Student: The target is maltodextrin glucosidase from Enterobacteriaceae, possibly just one domain of it. What is the site like?

Target sequence: MLNAWHLPVAPFVKQHNDKLTITLWLSGENPPSRVTLRSEFDNEEISLAMRKQRRQPQPGVTAWRATLNIALGQPRRRYSFKLLWHDRQLWFTPQGFSRFPPARLEQFAVDAPDSGPQWVADQIFYQIFPDRFARSATREADQDRVYYHHAAGQEIVLRDWDDPLTPQAGGSTFYGGCLNGICEKLPYLKKLGVTALYLNPVFTAPSVHKYDTEDYRHVDPQFGGDRALLRLRRETQAQGMRTGAGWRV

Starting minibinder, 66 residues: MRKLYFYQVFEFKISKKLKLSIYITINISPSKDGKSLFILVKIMIILEDKNGNYNFKTYEFFFKIS

Co-folded model of the target and the binder:
């Protein structure tokens, strides 16, 4: 009888830099002669020959391995295993063995470090409203030099950092928190035991809450733009923390 | 109802030389007539030593909910 084991976590899936190493364990009679990892990413379908490993994870168990290149920030990659004999094939999926190719959602999934149900379950989350959490210590003293994206005719109210939060502070009231300010507080958050950050929306929008996103491709300049988000992702990763961002669909 | 697949992992460092991992997977599928749910729970327990050798066992539990 053929047995197979895979889960989209260690030791079966390991990430090192921009590479995912994916391992399948097989045991039993009549093993396949070839194993192919089929993966879908963007508009591409990739099929990789998996290599039979010389070292057995356990007596009678053979490891098959392939390596994928991944893009940073990709939320999810789908994949499945195709087992080949000279006269037949089988697919191995989360539901087990099948003679038929799986549907897209019937495949294994591995999430980027900042997404996925597995990492969510093991985390202590801290939700951040970027404007109200922290200013950067290196911020320019003159707030008028910070660009605030706004709608035509929108009037922006700028507060000092130490001004009290009031119920009258609306979507056009800004305190000047930014992503670099969050970076500067990461050691403090780690000391509190925080393992993951959830950010309110950061993409370009007129309101301070950014749920009215106008440009999903670019981080709002008031928060430090795309460069500040890249820094935050690098520094959270260096601290062993995960990040996620919310927005309206 | 769609087929659902969920998993959870628990890792324990027993000593400098031993790591225990417990993997729980849950597959939920509707019956063909849609009147029942099939639930397959798989538990995989892995003990890894300092040399990267594995000892593992799997347990499967099947439930039907009408």
């Amino acid at each position: 009888m053929l047995n197979a084991w895979h889960l989209p976590v260690a030791p079966f899936v390991k990430q090192h830099n921009d590479k995912l190493t994916i391992t399948l364990w097989l045991s039993g009679e009549n093993p396949p002669s070839r194993v192919t990892l089929r993966s879908e990413f963007d508009n591409e379908e990739i099929s990789l020959a998996m290599r039979k490993q010389r070292r057995q994870p356990q007596p009678g168990v053979t490891a098959w391995r392939a390596t994928l290149n991944i893009a940073l920030g990709q939320p999810r990659r789908r994949y499945s295993f195709k087992l080949l004999w000279h006269d037949r094939q089988l697919w191995f999926t989360p539901q087990g063995f099948s003679r038929f190719p799986p549907a897209r959602l019937e495949q294994f999934a591995v999430d980027a470090p900042d997404s996925g149900p597995q990492w969510v379950a093991d985390q202590i989350f801290y939700q951040i409203f970027p404007d109200r959490f922290a200013r950067s210590a290196t911020r320019e003293a003159d707030q008028d030099r910070v660009y605030y994206h706004h709608a035509a005719g929108q009037e922006i109210v700028l507060r000092d950092w130490d001004d009290p939060l009031t119920p009258q502070a609306g979507g056009s009231t800004f305190y000047g928190g930014c992503l670099n300010g969050i970076c500067e507080k990461l050691p403090y958050l780690k000391k509190l035991g925080v393992t993951a950050l959830y950010l309110n929306p950061v993409f370009t929008a007129p309101s301070v809450h950014k749920y009215d996103t106008e440009d999903y491709r670019h981080v709002d300049p008031q928060f430090g733009g795309d460069r500040a988000l890249l820094r935050l992702r690098r520094e959270t990763q260096a601290q062993g923390m995960r990040t996620g961002a919310g927005w309206r669909v | 109802m769609r087929k659902l697949y969920f998993y959870q992992v628990f890792e324990f460092k027993i000593s400098k030389k031993l790591k225990l991992s417990i993997y729980i997977t849950i597959n939920i599928s509707p019956s063909k007539d849609g009147k029942s749910l099939f639930i397959l729970v798989k538990i995989m327990i892995i003990l890894e030593d300092k040399n990267g050798n594995y000892n593992f066992k799997t347990y499967e539990f099947f439930f039907k909910i009408s």

Tutor: The site combines strands and loops, with aromatic, aliphatic and polar side chains. Every structure and binding effect here comes from prediction rather than measurement. Each round is compared with the parent sequence, the best design so far.

Student: Do the binder swaps Y7S and Y23W raise, lower or preserve binding?

Tutor: They lower predicted binding. The binder's first strand loses a ring and its second gains a larger one. Neither design has a reliable pose, so contacts cannot explain the result.

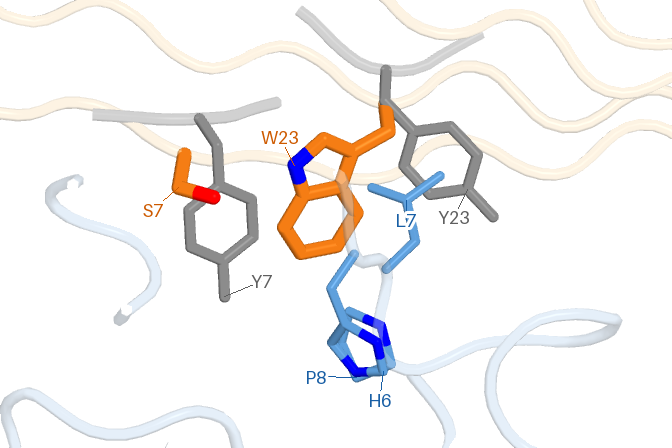
Y7S and Y23W near target H6, L7 and P8, with old side chains gray, new ones orange and target residues blue. Only one of the repeated predictions is pictured each time, with dashes for its possible hydrogen bonds; the text goes by what most predictions agree on, which may be fewer bonds.

Student: Is Y5V with N51Q an improvement over the parent sequence?

Tutor: No, it's a predicted step backward. A first-strand ring becomes a small branched side chain, and a loop amide lengthens. Placement stays uncertain, and neither swap can be singled out.

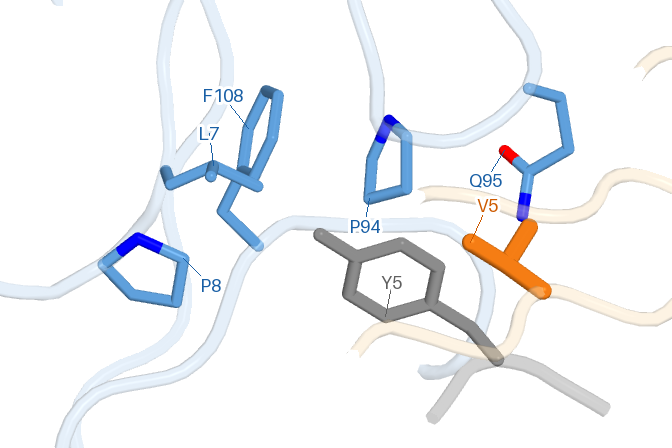
Y5V near target L7, P94 and F108.

Student: What's the binding outcome of Y5I with Y7F?

Tutor: A computed reduction. Both swaps remove a hydroxyl from the first strand, but the greasier strand brings no dependable pose.

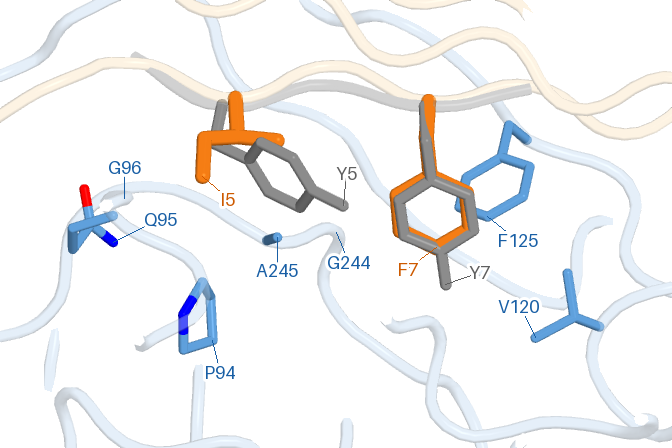
Y5I and Y7F near target P94, Q95 and F125.

Student: My colleague thinks F56S binds more poorly than the parent sequence. Is that true?

Tutor: Yes, the prediction agrees. Serine replaces a large hydrophobic ring on the fourth strand, though any lost contact is unknown without a trustworthy pose.

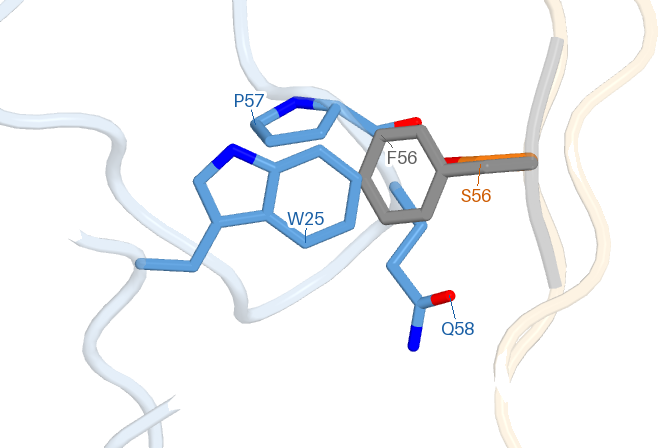
F56S near target W25, P57 and Q58.

Student: Should I expect Y23R to boost binding?

Tutor: No, expect a decline. A flexible, positive side chain replaces the second-strand ring, and the binder's placement remains unresolved.

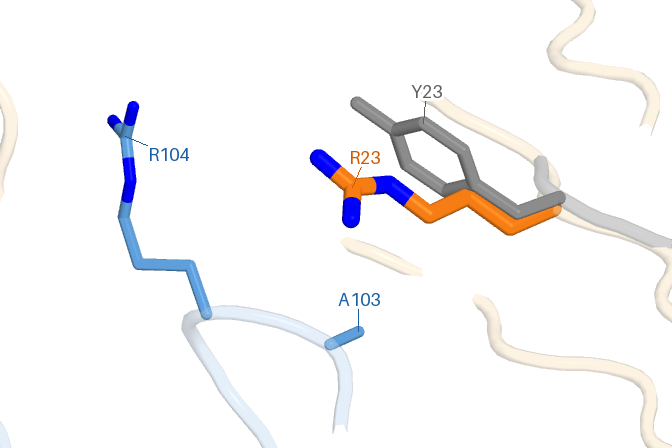
Y23R near target A103 and R104.

Student: Does Y5Q with F56W raise, lower or preserve binding?

Tutor: It lowers modelled binding. Position 5 becomes more polar and position 56 bulkier, with no reliable contacts to show which matters.

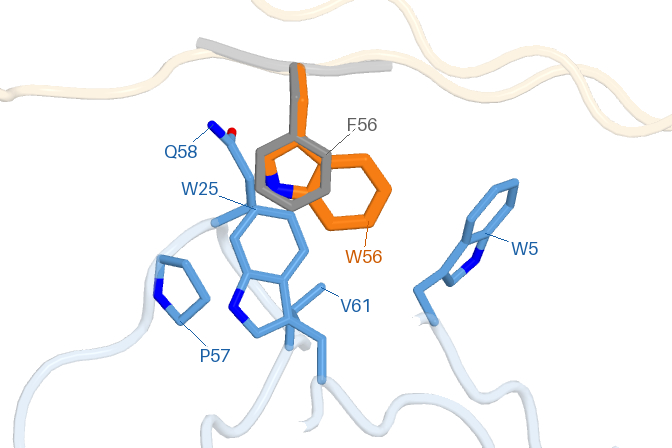
F56W near target W5, W25 and Q58.

Student: Does N27Y with M44L improve on the parent sequence?

Tutor: No, it's a predicted setback. The second strand trades an amide for a ring, and the third trades flexible methionine for branched leucine. The pose is still uncertain, and the starting design remains the parent sequence.

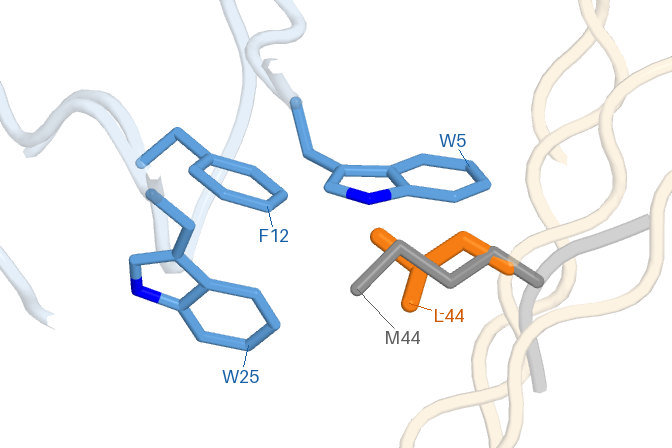
M44L near target W5, F12 and W25.

Student: What does L40K do to binding?

Tutor: It brings a large predicted improvement and is carried forward. With leucine at this third-strand position the binder has no convincing placement; with lysine it has one. Yet K40 only grazes target Q95, which hardly explains the gain. Perhaps replacing a hydrophobic side chain with a charge disfavors competing arrangements.

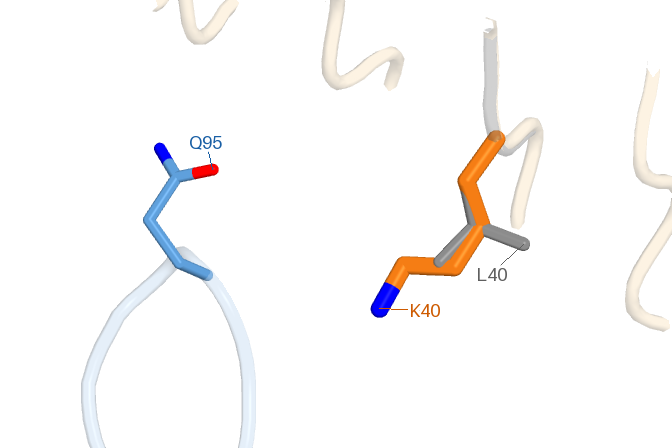
L40K near target Q95.

Student: Is my colleague correct that T25L weakens binding relative to this new parent sequence?

Tutor: Yes, according to the prediction. On the second strand, T25 brushes target L7. Leucine brushes both L7 and P94, but binder I46 loses its packing against target P11. The extra bulk may disturb the fit elsewhere for little local return.

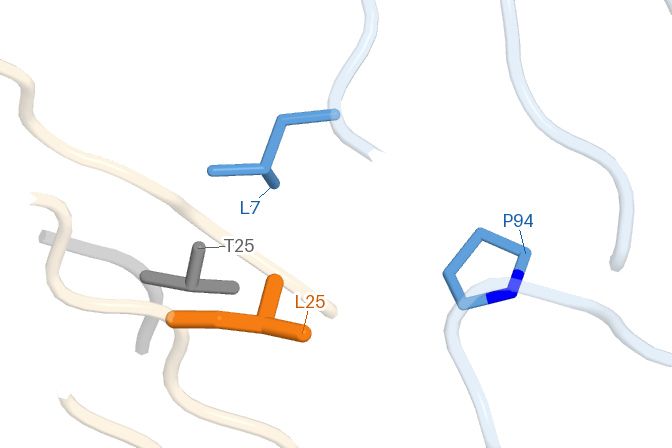
T25L near target L7 and P94.

Student: Should I expect a boost from N51W with F56Q?

Tutor: No, expect a steep decline. In the parent sequence, loop residue N51 only skims target R55, whereas F56 nestles against target W5, W25, Q58 and V61 and makes a backbone hydrogen bond to Q58. The variant has no reliable pose. Losing the ring is the likelier cause, but this round cannot separate the swaps.

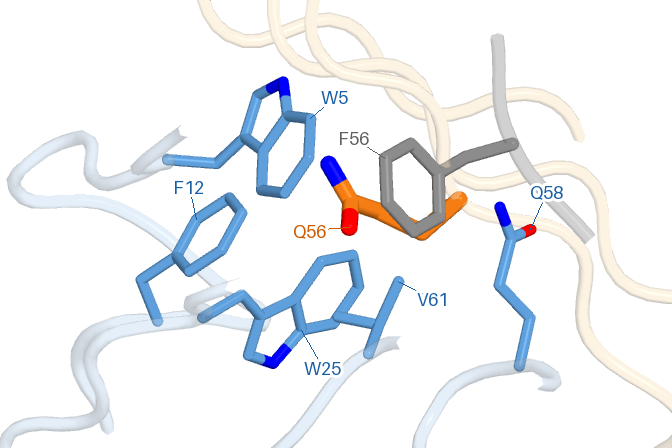
F56Q overlaid on the parent pose, near target W5, W25, Q58 and V61.

Student: Does Y23A raise, lower or preserve binding?

Tutor: It sharply lowers predicted binding. Binder Y23 rests against target L7 and V9 and hydrogen-bonds to the backbone of A10. Alanine has neither the ring nor the hydroxyl, and the pose becomes uncertain. Since arginine also fares worse here, tyrosine's combination of flat surface and polar tip seems to matter.

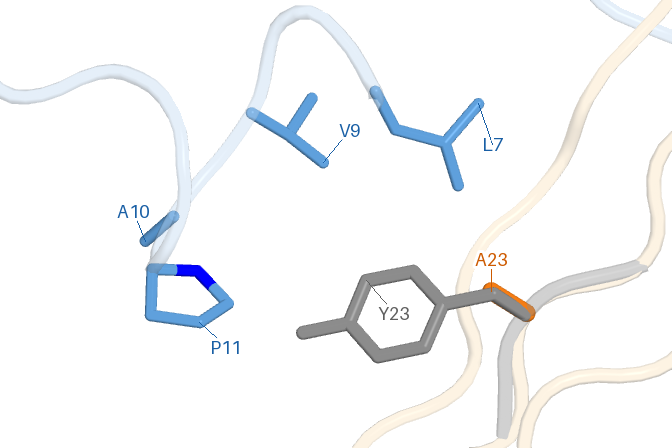
Y23A overlaid on the parent pose, near target L7, V9 and A10.

Student: Is F56T an improvement over the parent sequence?

Tutor: No, it's a large predicted step backward, with no dependable pose. Threonine suits strands, but is probably too small and polar to replace a ring against target W5, W25 and V61. This swap isolates position 56, and agrees with the serine and glutamine variants.

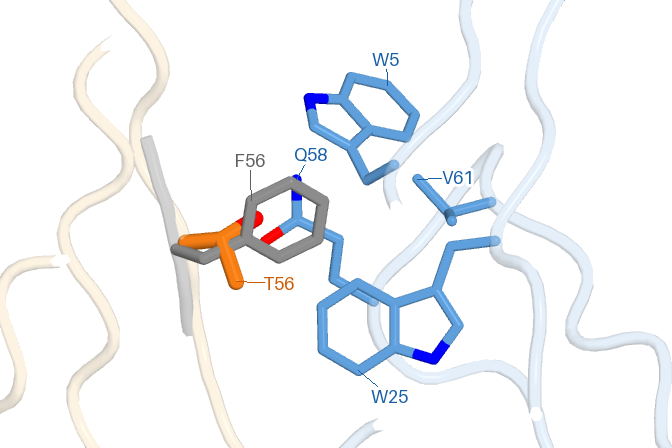
F56T overlaid on the parent pose, near target W5, W25 and V61.

Student: What's the binding outcome of I46L?

Tutor: A computed improvement, so it joins L40K in the parent sequence. On the third strand, I46 contacts target P11, F12 and W25. Leucine keeps P11 and W25 but gives up F12, while binder Y7 gains packing against target R248. Moving the side chain's branch point may let the whole binder sit more comfortably.

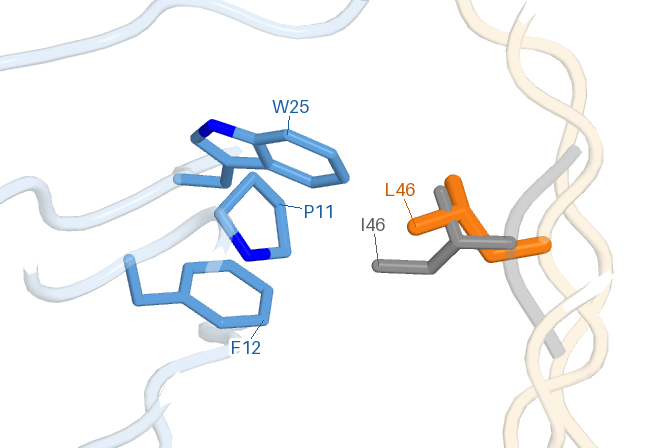
I46L near target P11, F12 and W25.

Student: My colleague suspects K42E binds more poorly than the parent sequence. What's your opinion?

Tutor: Far more poorly, the prediction says. K42, on the third strand, hydrogen-bonds to the backbone of target A4. Lysine can donate a hydrogen bond to a backbone carbonyl, whereas charged glutamate cannot. That loss, the reversed charge or both may explain why the variant has no settled placement.

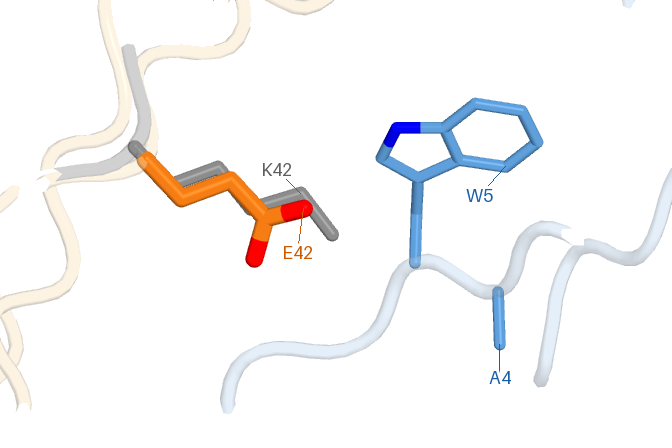
K42E overlaid on the parent pose, near target A4 and W5.

Student: Should I expect Y5F with T58S to boost binding?

Tutor: Yes, a boost is predicted, and both swaps enter the parent sequence. Binder Y5 lies against target P94, and F5 reaches L7 as well, plausibly because a ring without a hydroxyl suits that nonpolar patch. On the fourth strand, S58 keeps threonine's packing against target W5 and adds a hydrogen bond to it. Either swap or both could supply the gain.

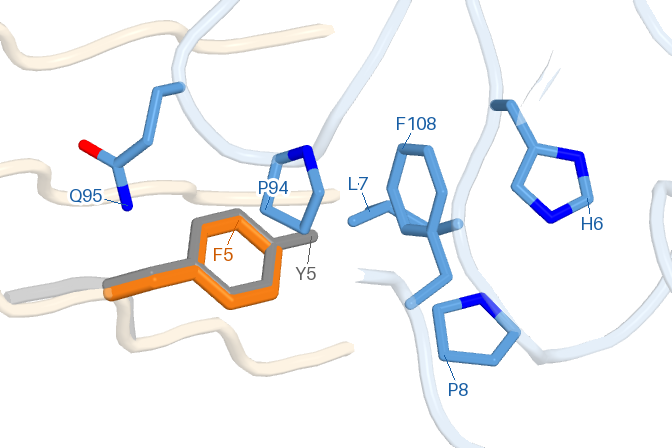
Y5F near target L7, P94 and F108.

Student: Does Y7Q with N55R raise, lower or preserve binding?

Tutor: It greatly lowers modelled binding. Binder Y7 lies against target L7, P8 and R248, and its backbone hydrogen-bonds to that of R248. N55, on the fourth strand, has only a glancing contact with target Q58. The variant cannot be placed reliably. I suspect the lost ring, although the arginine could contribute.

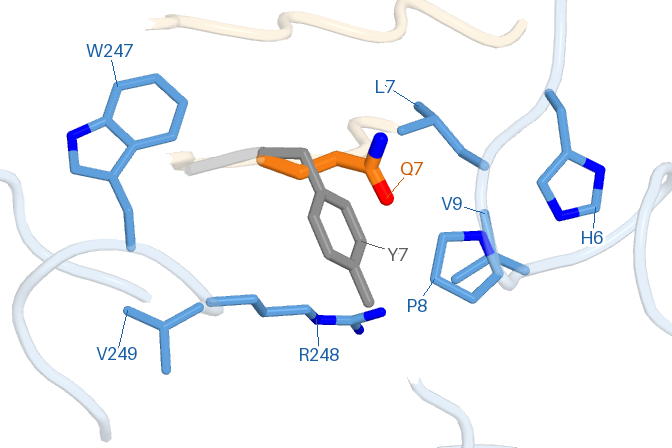
Y7Q overlaid on the parent pose, near target L7, P8 and R248.

Student: Is Y7M an improvement over the parent sequence?

Tutor: No, it's a major predicted setback. Methionine contacts target L7 and V9, but loses tyrosine's contacts with P8 and R248, including the backbone bond, and the pose shifts. Binder K3 gains a salt bridge with target E106, and binder K40 a hydrogen bond to the backbone of target Q95. Meanwhile, binder F5 leaves target L7, and binder K42 loses its bond to target A4. The tyrosine appears to hold an alignment that these new polar contacts cannot make up for.

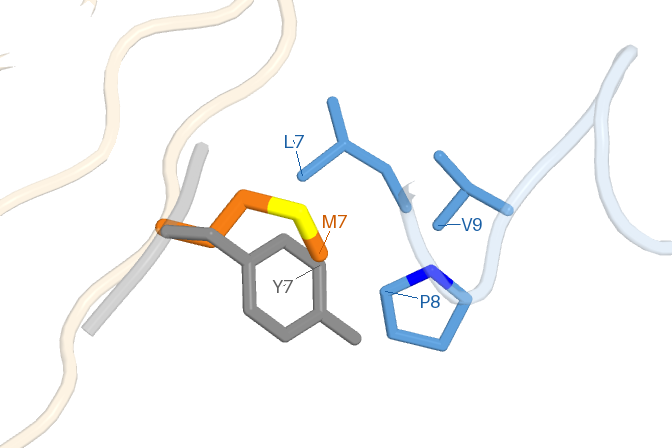
Y7M near target L7, P8 and V9.

Student: How does K42M affect binding?

Tutor: It gives a predicted reduction. Methionine has similar reach but no charged amino group, so the bond to target A4 goes and no persistent contact replaces it. Binder T25 gains packing against target L7, while binder N27 loses its hydrogen bond to target Q95. Together with glutamate's larger drop, this suggests that position 42 favors a donor and tolerates negative charge especially poorly.

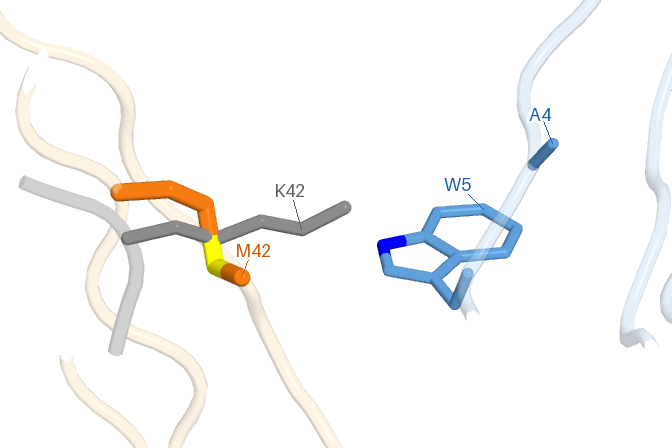
K42M near target A4 and W5.

Student: Which design comes out best overall?

Tutor: The one carrying Y5F, L40K, I46L and T58S. Its predicted binding is far better than the start's, and its interface is modelled with confidence.

Final sequence: MRKLFFYQVFEFKISKKLKLSIYITINISPSKDGKSLFIKVKIMILLEDKNGNYNFKSYEFFFKIS

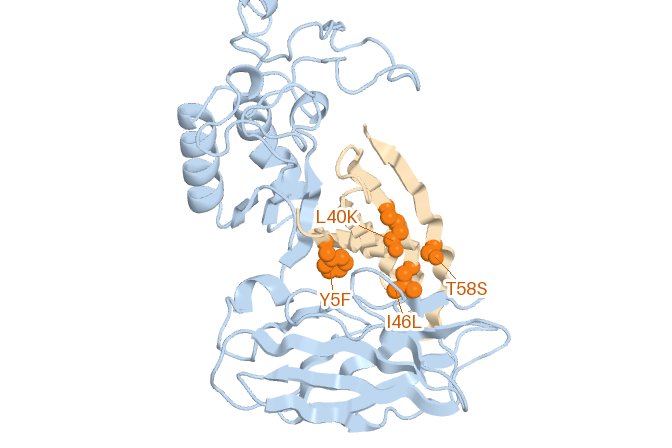
The whole final complex, with the target pale blue, the binder pale orange and side chains that differ from the start as orange spheres.

Student: What does this target want from a binder?

Tutor: The predictions favor aromatic side chains at three binder positions, each supported by a single swap. Tyrosine at 7 covers target L7, P8 and R248, alongside a backbone pairing with R248. Tyrosine at 23 covers target L7 and V9 and bonds to the backbone of A10. Phenylalanine at 56 fits against target W5, W25, Q58 and V61.

Around these, they favor leucine at 46 against target P11 and W25, and lysine at 42 to reach the backbone of target A4. Lysine at 40 is strongly favored over leucine, for reasons the contacts leave open. Binder F5, against target L7 and P94, and S58, bonded to target W5, are supported only as a pair.

Other modelled contacts are not tested individually. Binder F6, Q8, I24 and I26 gather around target W247, while binder M44 and Y54 add to the packing on target W25, and binder N27 bonds to target P94 and Q95.

The predictions argue against giving up the rings at 7, 23 or 56, removing or reversing the charge at 42, and putting leucine at 25. They also favor judging each swap across the whole interface, because a contact gained in one place can come with a loss in another.